# Shaping a minibinder against YjcQ

The target is the YjcQ protein from Coriobacteriia: MARDDMHVIMYTILKYLYECLKSGIDPDPLKFSAEALGINERYWTAIVADLANRGYIRGVVVVHKPSGDVVQVVNPSVTIEGVEFMMENSMMQKALDFVKEAKSAIPFV

The starting design is a 72-residue minibinder: SEEEEAEFLYKVVMLARVAYVFLSEKDRKEKFKKLGELLENYPGGSPLFKELAKALKEDNYKEFFKIYQASQ

A model of the two together, with the target as the first chain:
């Protein structure tokens, strides 16, 4: 459980975009870049492409090249389906629980 | 134990991500400083934890993850 980083990363991206949507703020792609999330570019690309292909986010263009997929973030937003997935999916709930557990295990941080 | 260290480090890494993504610059710097102190003072005094702690206390998120990824 503690080593399954993928669902935590997915949750973080969806949550950020959802908070931007609620606040009326244009999302900053640098807030959920591979560098910001501390993961390699191929792993980031796979995650973001999957979220887009599933219809959970939009404003992301996946370019299929012989060297591999490239993701271009233009005007990102979460969709209603993405919000429902974030709030209702069991793996998203586990990701949220892990964040809460880490926060409570490290006092006043 | 190595397992306990790895689990603690992963929790710190995940909290650093959350701080970077969601907090203002001021609140992020405060959180990073506290996380760095926890790593620096971790029982056993791992050299890795001291390097990671320095990066967090300097608010150097890029260096923090560079060190972390190299250790994995």
């Amino acid at each position: 459980m503690a080593r399954d980083d993928m669902h935590v990363i997915m949750y973080t991206i969806l949550k950020y975009l959802y908070e931007c949507l609620k606040s009326g703020i244009d999302p900053d792609p640098l807030k959920f870049s591979a560098e910001a999330l501390g993961i390699n570019e191929r792993y980031w690309t796979a995650i973001v492409a999957d979220l887009a292909n599933r219809g959970y986010i939009r404003g992301v263009v996946v370019v299929h090249k012989p060297s591999g997929d490239v993701v271009q973030v233009v005007n990102p937003s979460v969709t209603i389906e993405g919000v429902e997935f974030m709030m209702e999916n069991s793996m998203m709930q586990k990701a949220l629980d892990f964040v809460k557990e880490a926060k409570s295990a490290i006092p006043f941080v | 134990s190595e397992e306990e260290e790895a689990e603690f480090l992963y929790k710190v890494v995940m909290l650093a991500r959350v701080a970077y993504v969601f907090l203002s610059e001021k609140d992020r710097k405060e959180k990073f400083k506290k996380l760095g102190e926890l790593l620096e003072n971790y029982p056993g005094g791992s050299p890795l934890f001291k390097e990671l702690a320095k990066a967090l206390k300097e608010d150097n998120y890029k260096e923090f993850f560079k060190i972390y990824q190299a250790s994995q």

The site is largely helical. Binder helix 1 lies across target residues D5 to Y16 and F98 to I106. Binder helix 2 meets the target's C-terminal tail, and helix 4 sits beside target E35 to G38, where a helix gives way to a loop.

All structures and effects on binding here are computed, not measured, and rest on a prediction model's assessment of the interface. Each change is made to the binder, starting from the best design so far.

## Helix 1 and the loop after it

What does S24D do at a loop position with no consistent target contact?

Computed binding goes down, and the model cannot place the binder reliably. The change adds a negative charge, but the contacts do not explain the loss.

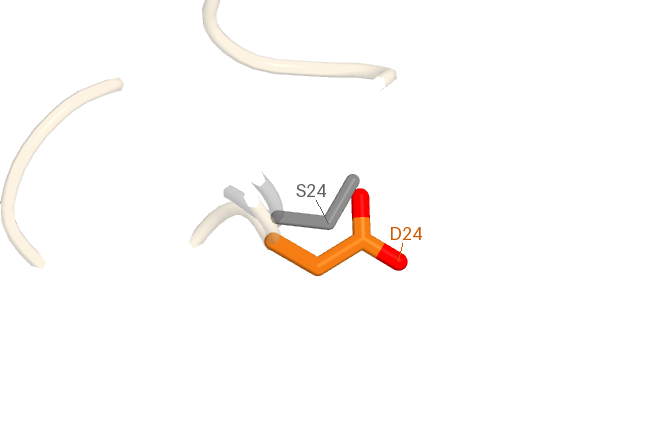
S24D, with the old side chain gray and the new one orange; target residues, blue in other close-ups, are too distant to be drawn. In every panel, a dashed line is a polar contact in that particular model; the text follows the consensus of the predictions, so the two can differ.

What about Y20N+V21Y, where Y20 touches target A36 and makes a backbone hydrogen bond to target K31, while V21 rests on target T12 and Y16?

The pair is predicted to be tolerated, without a gain, and is not kept. The binder shifts and N20 makes no lasting contact. Y21 retains the valine's partners and reaches target K31, hydrogen bonding to its backbone. Gains and losses, here and elsewhere, may cancel.

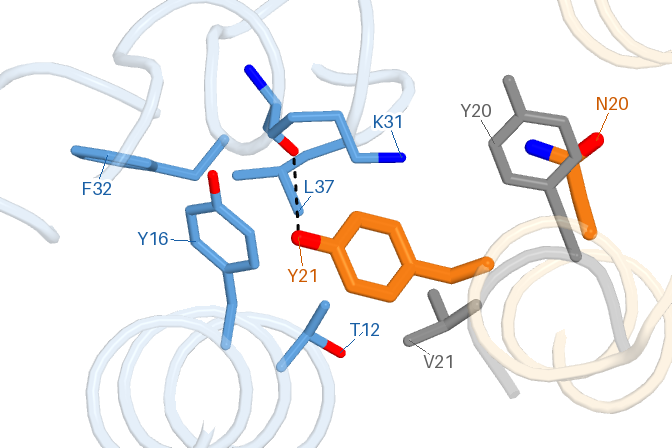
Y20N+V21Y near target T12, Y16 and K31, with the old binder overlaid on the new pose.

How does K11Y fare, replacing a lysine that lies against target A102?

It is strongly disfavored by the calculation, and no dependable binding arrangement emerges. A rigid ring may fit poorly where a flexible, positively charged chain sits.

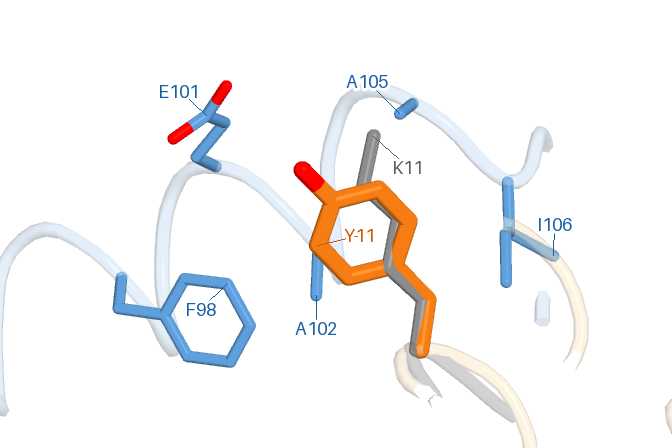
K11Y overlaid on the earlier pose, near target F98, E101 and A102.

What follows from M14L+L15G, given that M14 touches target V8, F98 and V99, and L15 touches target A102, K103 and I106?

The design ranks lower, and its placement is uncertain. Glycine removes a nonpolar side chain and tends to destabilize helices, which could account for this, but the two changes cannot be separated.

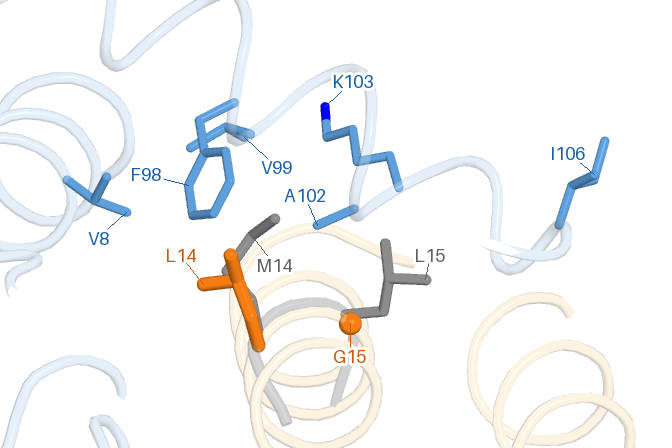
M14L+L15G among target V8, F98, V99, A102, K103 and I106.

And M14R alone, in that same cluster of target V8, F98 and V99?

Computed binding drops sharply, leaving no reliable model of the complex. Burying a charge among these nonpolar side chains is probably costly.

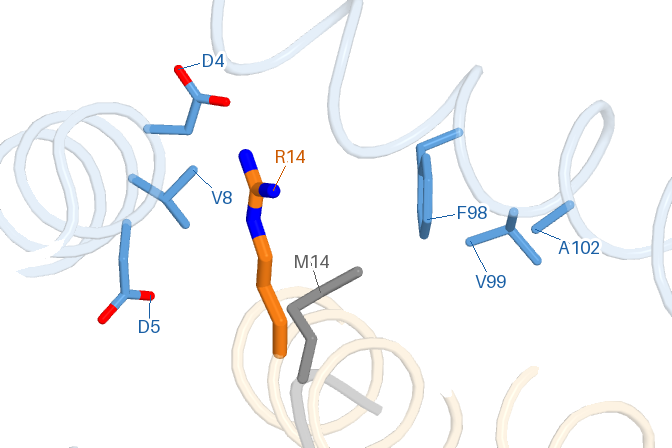
M14R beside target D5, V8, F98 and V99.

## Around target G38 and the C-terminal tail

What happens with Q69H in helix 4, where glutamine hydrogen bonds to the backbone of target G38?

The change is predicted to be advantageous and is carried forward. H69 keeps that bond, while binder K62 loses its packing against target E35. The less flexible histidine may present its hydrogen-bonding group more favorably, though the contacts alone show no gain.

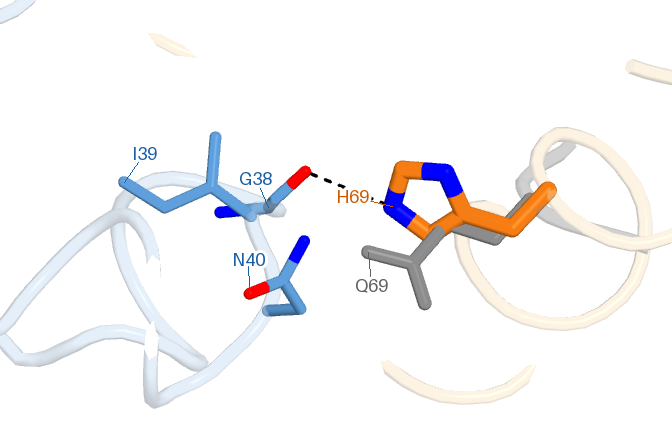
Q69H next to target G38, I39 and N40.

What does R17L do in helix 1? The arginine forms a salt bridge with target D5, lies against I9 and L37, and hydrogen bonds to the L37 backbone.

This design ranks far lower, with no clear position on the target. Leucine is shorter and can make neither polar interaction, a likely cause.

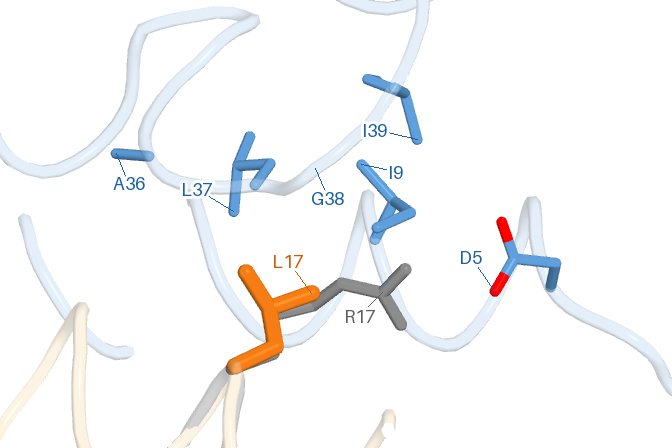
R17L overlaid on the earlier pose, near target D5, I9 and L37.

How about K31M in binder helix 2, where the lysine now only grazes target V109?

It is predicted to be very damaging, and the binder's placement becomes doubtful. So slight a contact does not explain the result. The lysine's charge may matter to the binder itself or to its attraction to the target.

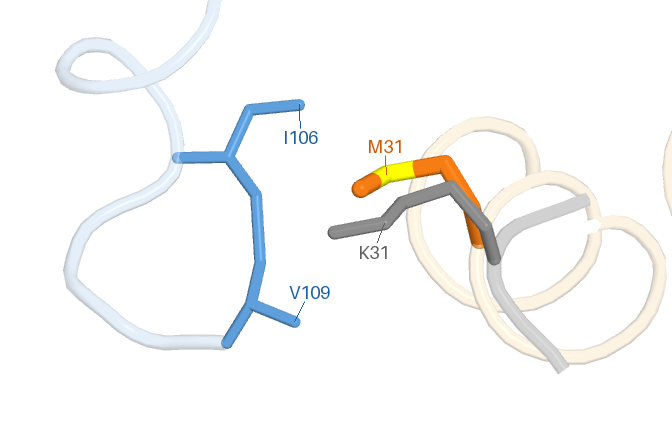
Binder K31M near target I106 and V109.

What comes of H69F, which exchanges the ring bonded to the target G38 backbone for another ring?

The calculation strongly disfavors it. F69 rests against target I39 but cannot make the hydrogen bond. Binder R17 also loses contact with target I9, while binder Y10 gains bonds to the target backbone at R3 to D5. Since glutamine and histidine both outrank phenylalanine, hydrogen bonding appears more useful here than nonpolar packing.

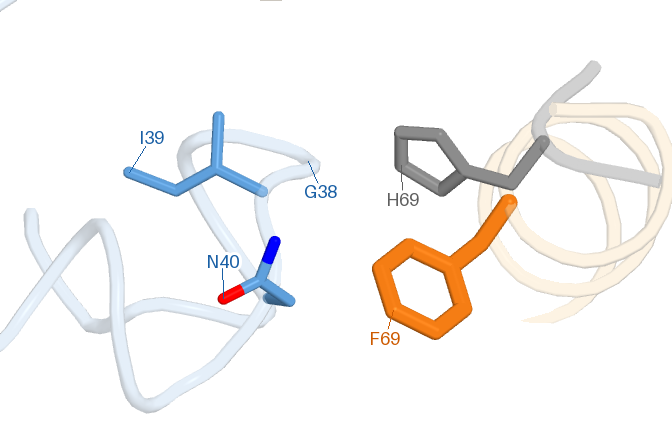
H69F beside target G38, I39 and N40.

What is the effect of A6E+L38A, where A6 in helix 1 brushes target R3 and L38 in helix 2 leans on target I106?

Computed binding goes up, and both changes join Q69H in the best design so far. E6 has no persistent partner, A38 only skims target I106, and binder V18 gains contact with target V99. A smaller residue at 38 might let helix 1 settle differently, or E6 might add favorable charge, but neither change is tested alone.

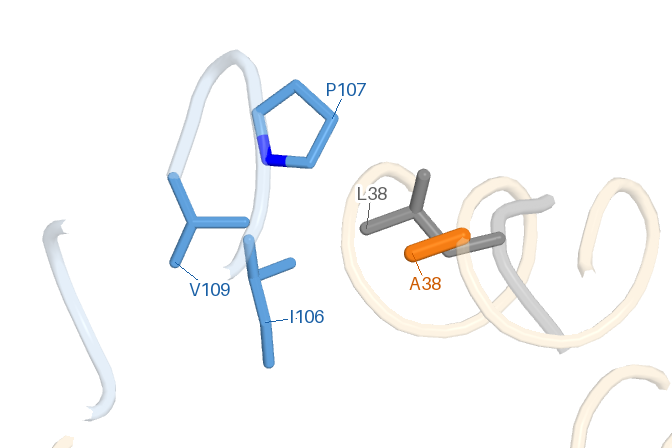
L38A near target I106, P107 and V109.

## The middle of helix 1

What happens with R17Q+F22Y? At this stage R17 touches target I9 and L37 and bonds to the L37 backbone, while F22 lies against target T12, K15 and Y16.

The pair is predicted to impair binding severely, and the model finds no trustworthy arrangement. Glutamine lacks arginine's reach and charge, and tyrosine adds a hydroxyl to a packed surface. Either could be responsible.

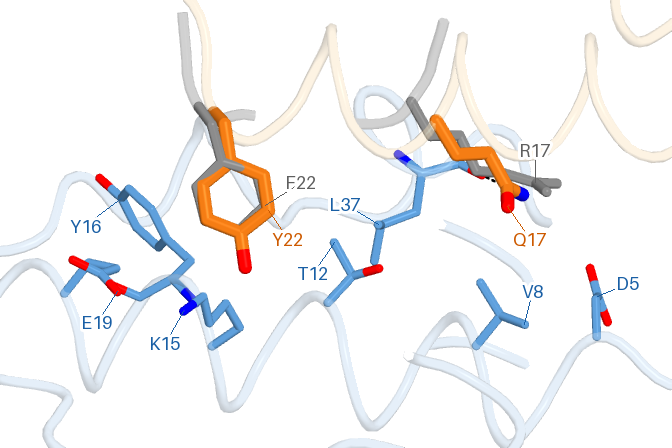
R17Q+F22Y with target D5, T12, K15, Y16 and L37.

How does M14V fare, shortening a side chain that now contacts target V8 and F98?

It ranks far higher and is kept. V14 holds both contacts, binder Y10 gains a hydrogen bond to target D5, and binder K11 reaches target E101, although binder V18 loses target V99. Compact valine plausibly fills the nonpolar space while letting its neighbors approach their partners.

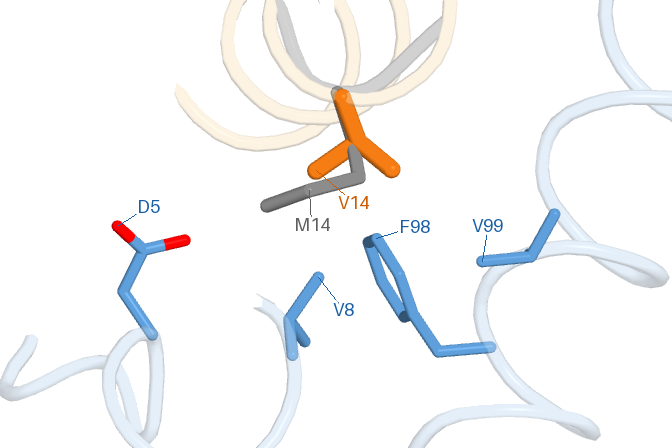
M14V among target D5, V8, F98 and V99.

And V14A, which further trims the side chain facing target V8 and F98?

Computed binding falls. A14 still touches target F98 but no longer V8, and binder Y10 loses its bond to target D5. Alanine is probably too small to fill the space.

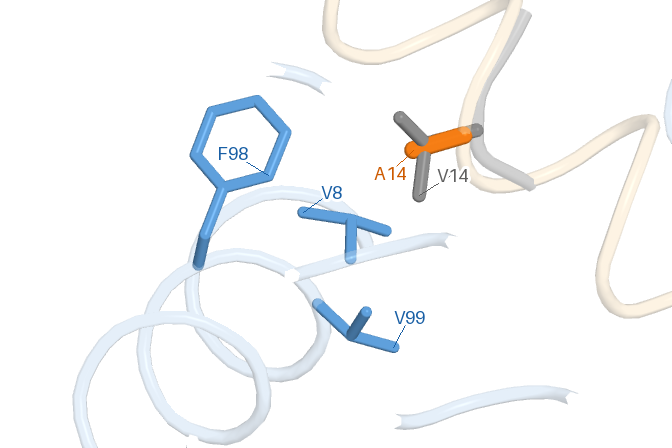
V14A beside target V8, F98 and V99.

## Facing the target's acidic residues

What does K62R do in helix 4, where the lysine makes only glancing contact with target E35?

The design ranks about the same, so K62 stays. R62 forms a salt bridge with target E35, but at the rim of the interface, competition from water may leave such a pair worth little.

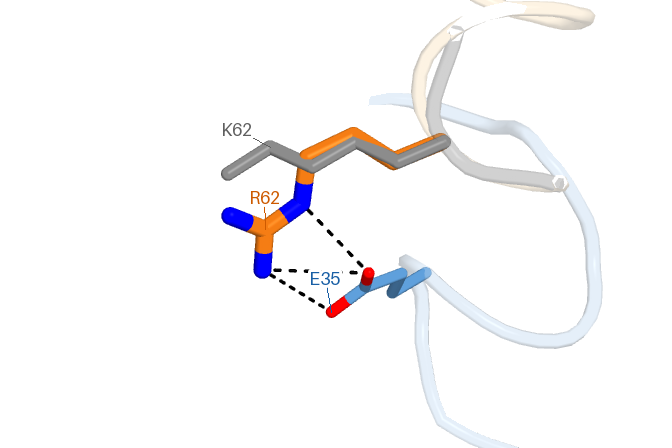
K62R next to target E35.

What about K11L+R17D? K11 now lies along target F98, E101 and A102, with a salt bridge to E101. R17 pairs with target D5 and keeps its contacts with I9 and L37.

Together they are predicted to be highly damaging, and the binder has no assured placement. Both salt bridges become impossible, and D17 would put a negative charge near target D5. The share owed to each change is unknown.

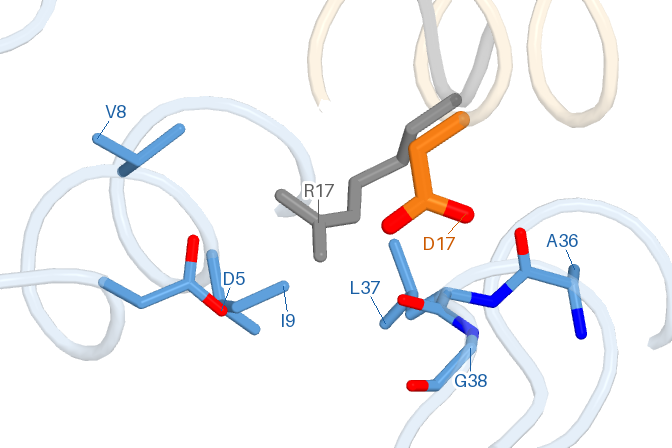
R17D overlaid on the earlier pose, near target D5, I9 and L37.

How does R17Y compare, putting a large ring with a hydroxyl where arginine meets target D5, I9 and L37?

Computed binding goes down steeply, and the arrangement of the complex is unresolved. Bulk and a hydroxyl apparently cannot replace arginine's combination of length, positive charge and hydrogen bonding.

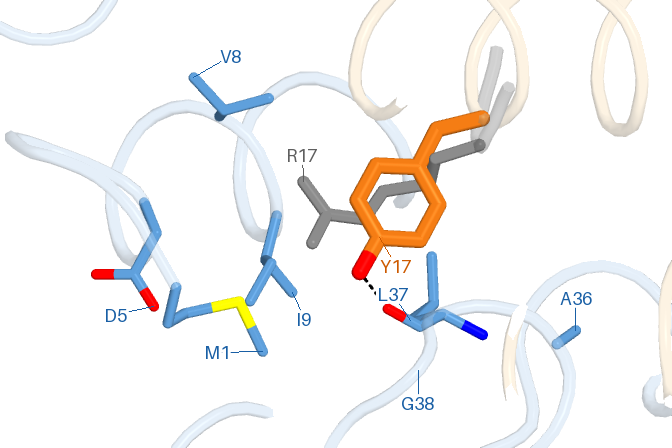
R17Y among target D5, V8, I9 and L37.

What does Y10W do in helix 1, where tyrosine touches target R3, D5 and F98 and hydrogen bonds to D5?

The calculation disfavors it. W10 touches the same residues but makes no bond to target D5, suggesting that the tyrosine hydroxyl contributes beyond the ring's packing.

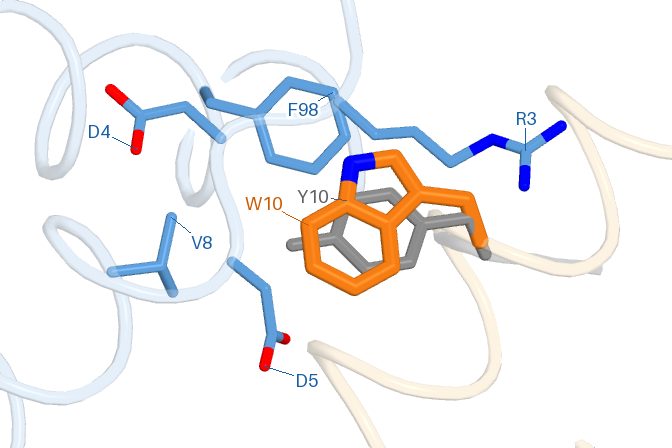
Y10W near target R3, D5 and F98.

## The whole interface

The best design overall carries A6E+M14V+L38A+Q69H and ranks far above the start in predicted binding: SEEEEEEFLYKVVVLARVAYVFLSEKDRKEKFKKLGEALENYPGGSPLFKELAKALKEDNYKEFFKIYHASQ

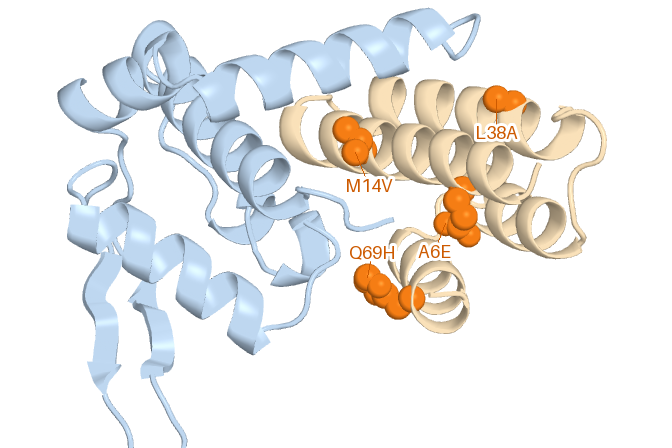
The final complex, with the target pale blue, the binder pale orange and the side chains that differ from the start as orange spheres.

What does this target want from a binder?

The predictions favor an interface carried by binder helix 1, with a compact nonpolar residue at position 14 against target V8 and F98. Valine ranks above both methionine and alanine. Around it, they favor side chains that combine packing with polar bonds: Y10 to target D5, K11 to target E101, and R17 to target D5 and the L37 backbone. Binder L15, V21 and F22 add nonpolar packing, though none is changed alone.

On helix 4, the preference at position 69 is a hydrogen bond to the target G38 backbone, with histidine ranking highest of those tried. Elsewhere, binder E6 and A38 are favored as a pair, while an extra salt bridge from position 62 brings no computed gain.

The predictions argue against replacing R17, or placing arginine at 14, tyrosine at 11, tryptophan at 10 or phenylalanine at 69. They also disfavor binder S24D and K31M, so a position with little target contact is not necessarily free to change.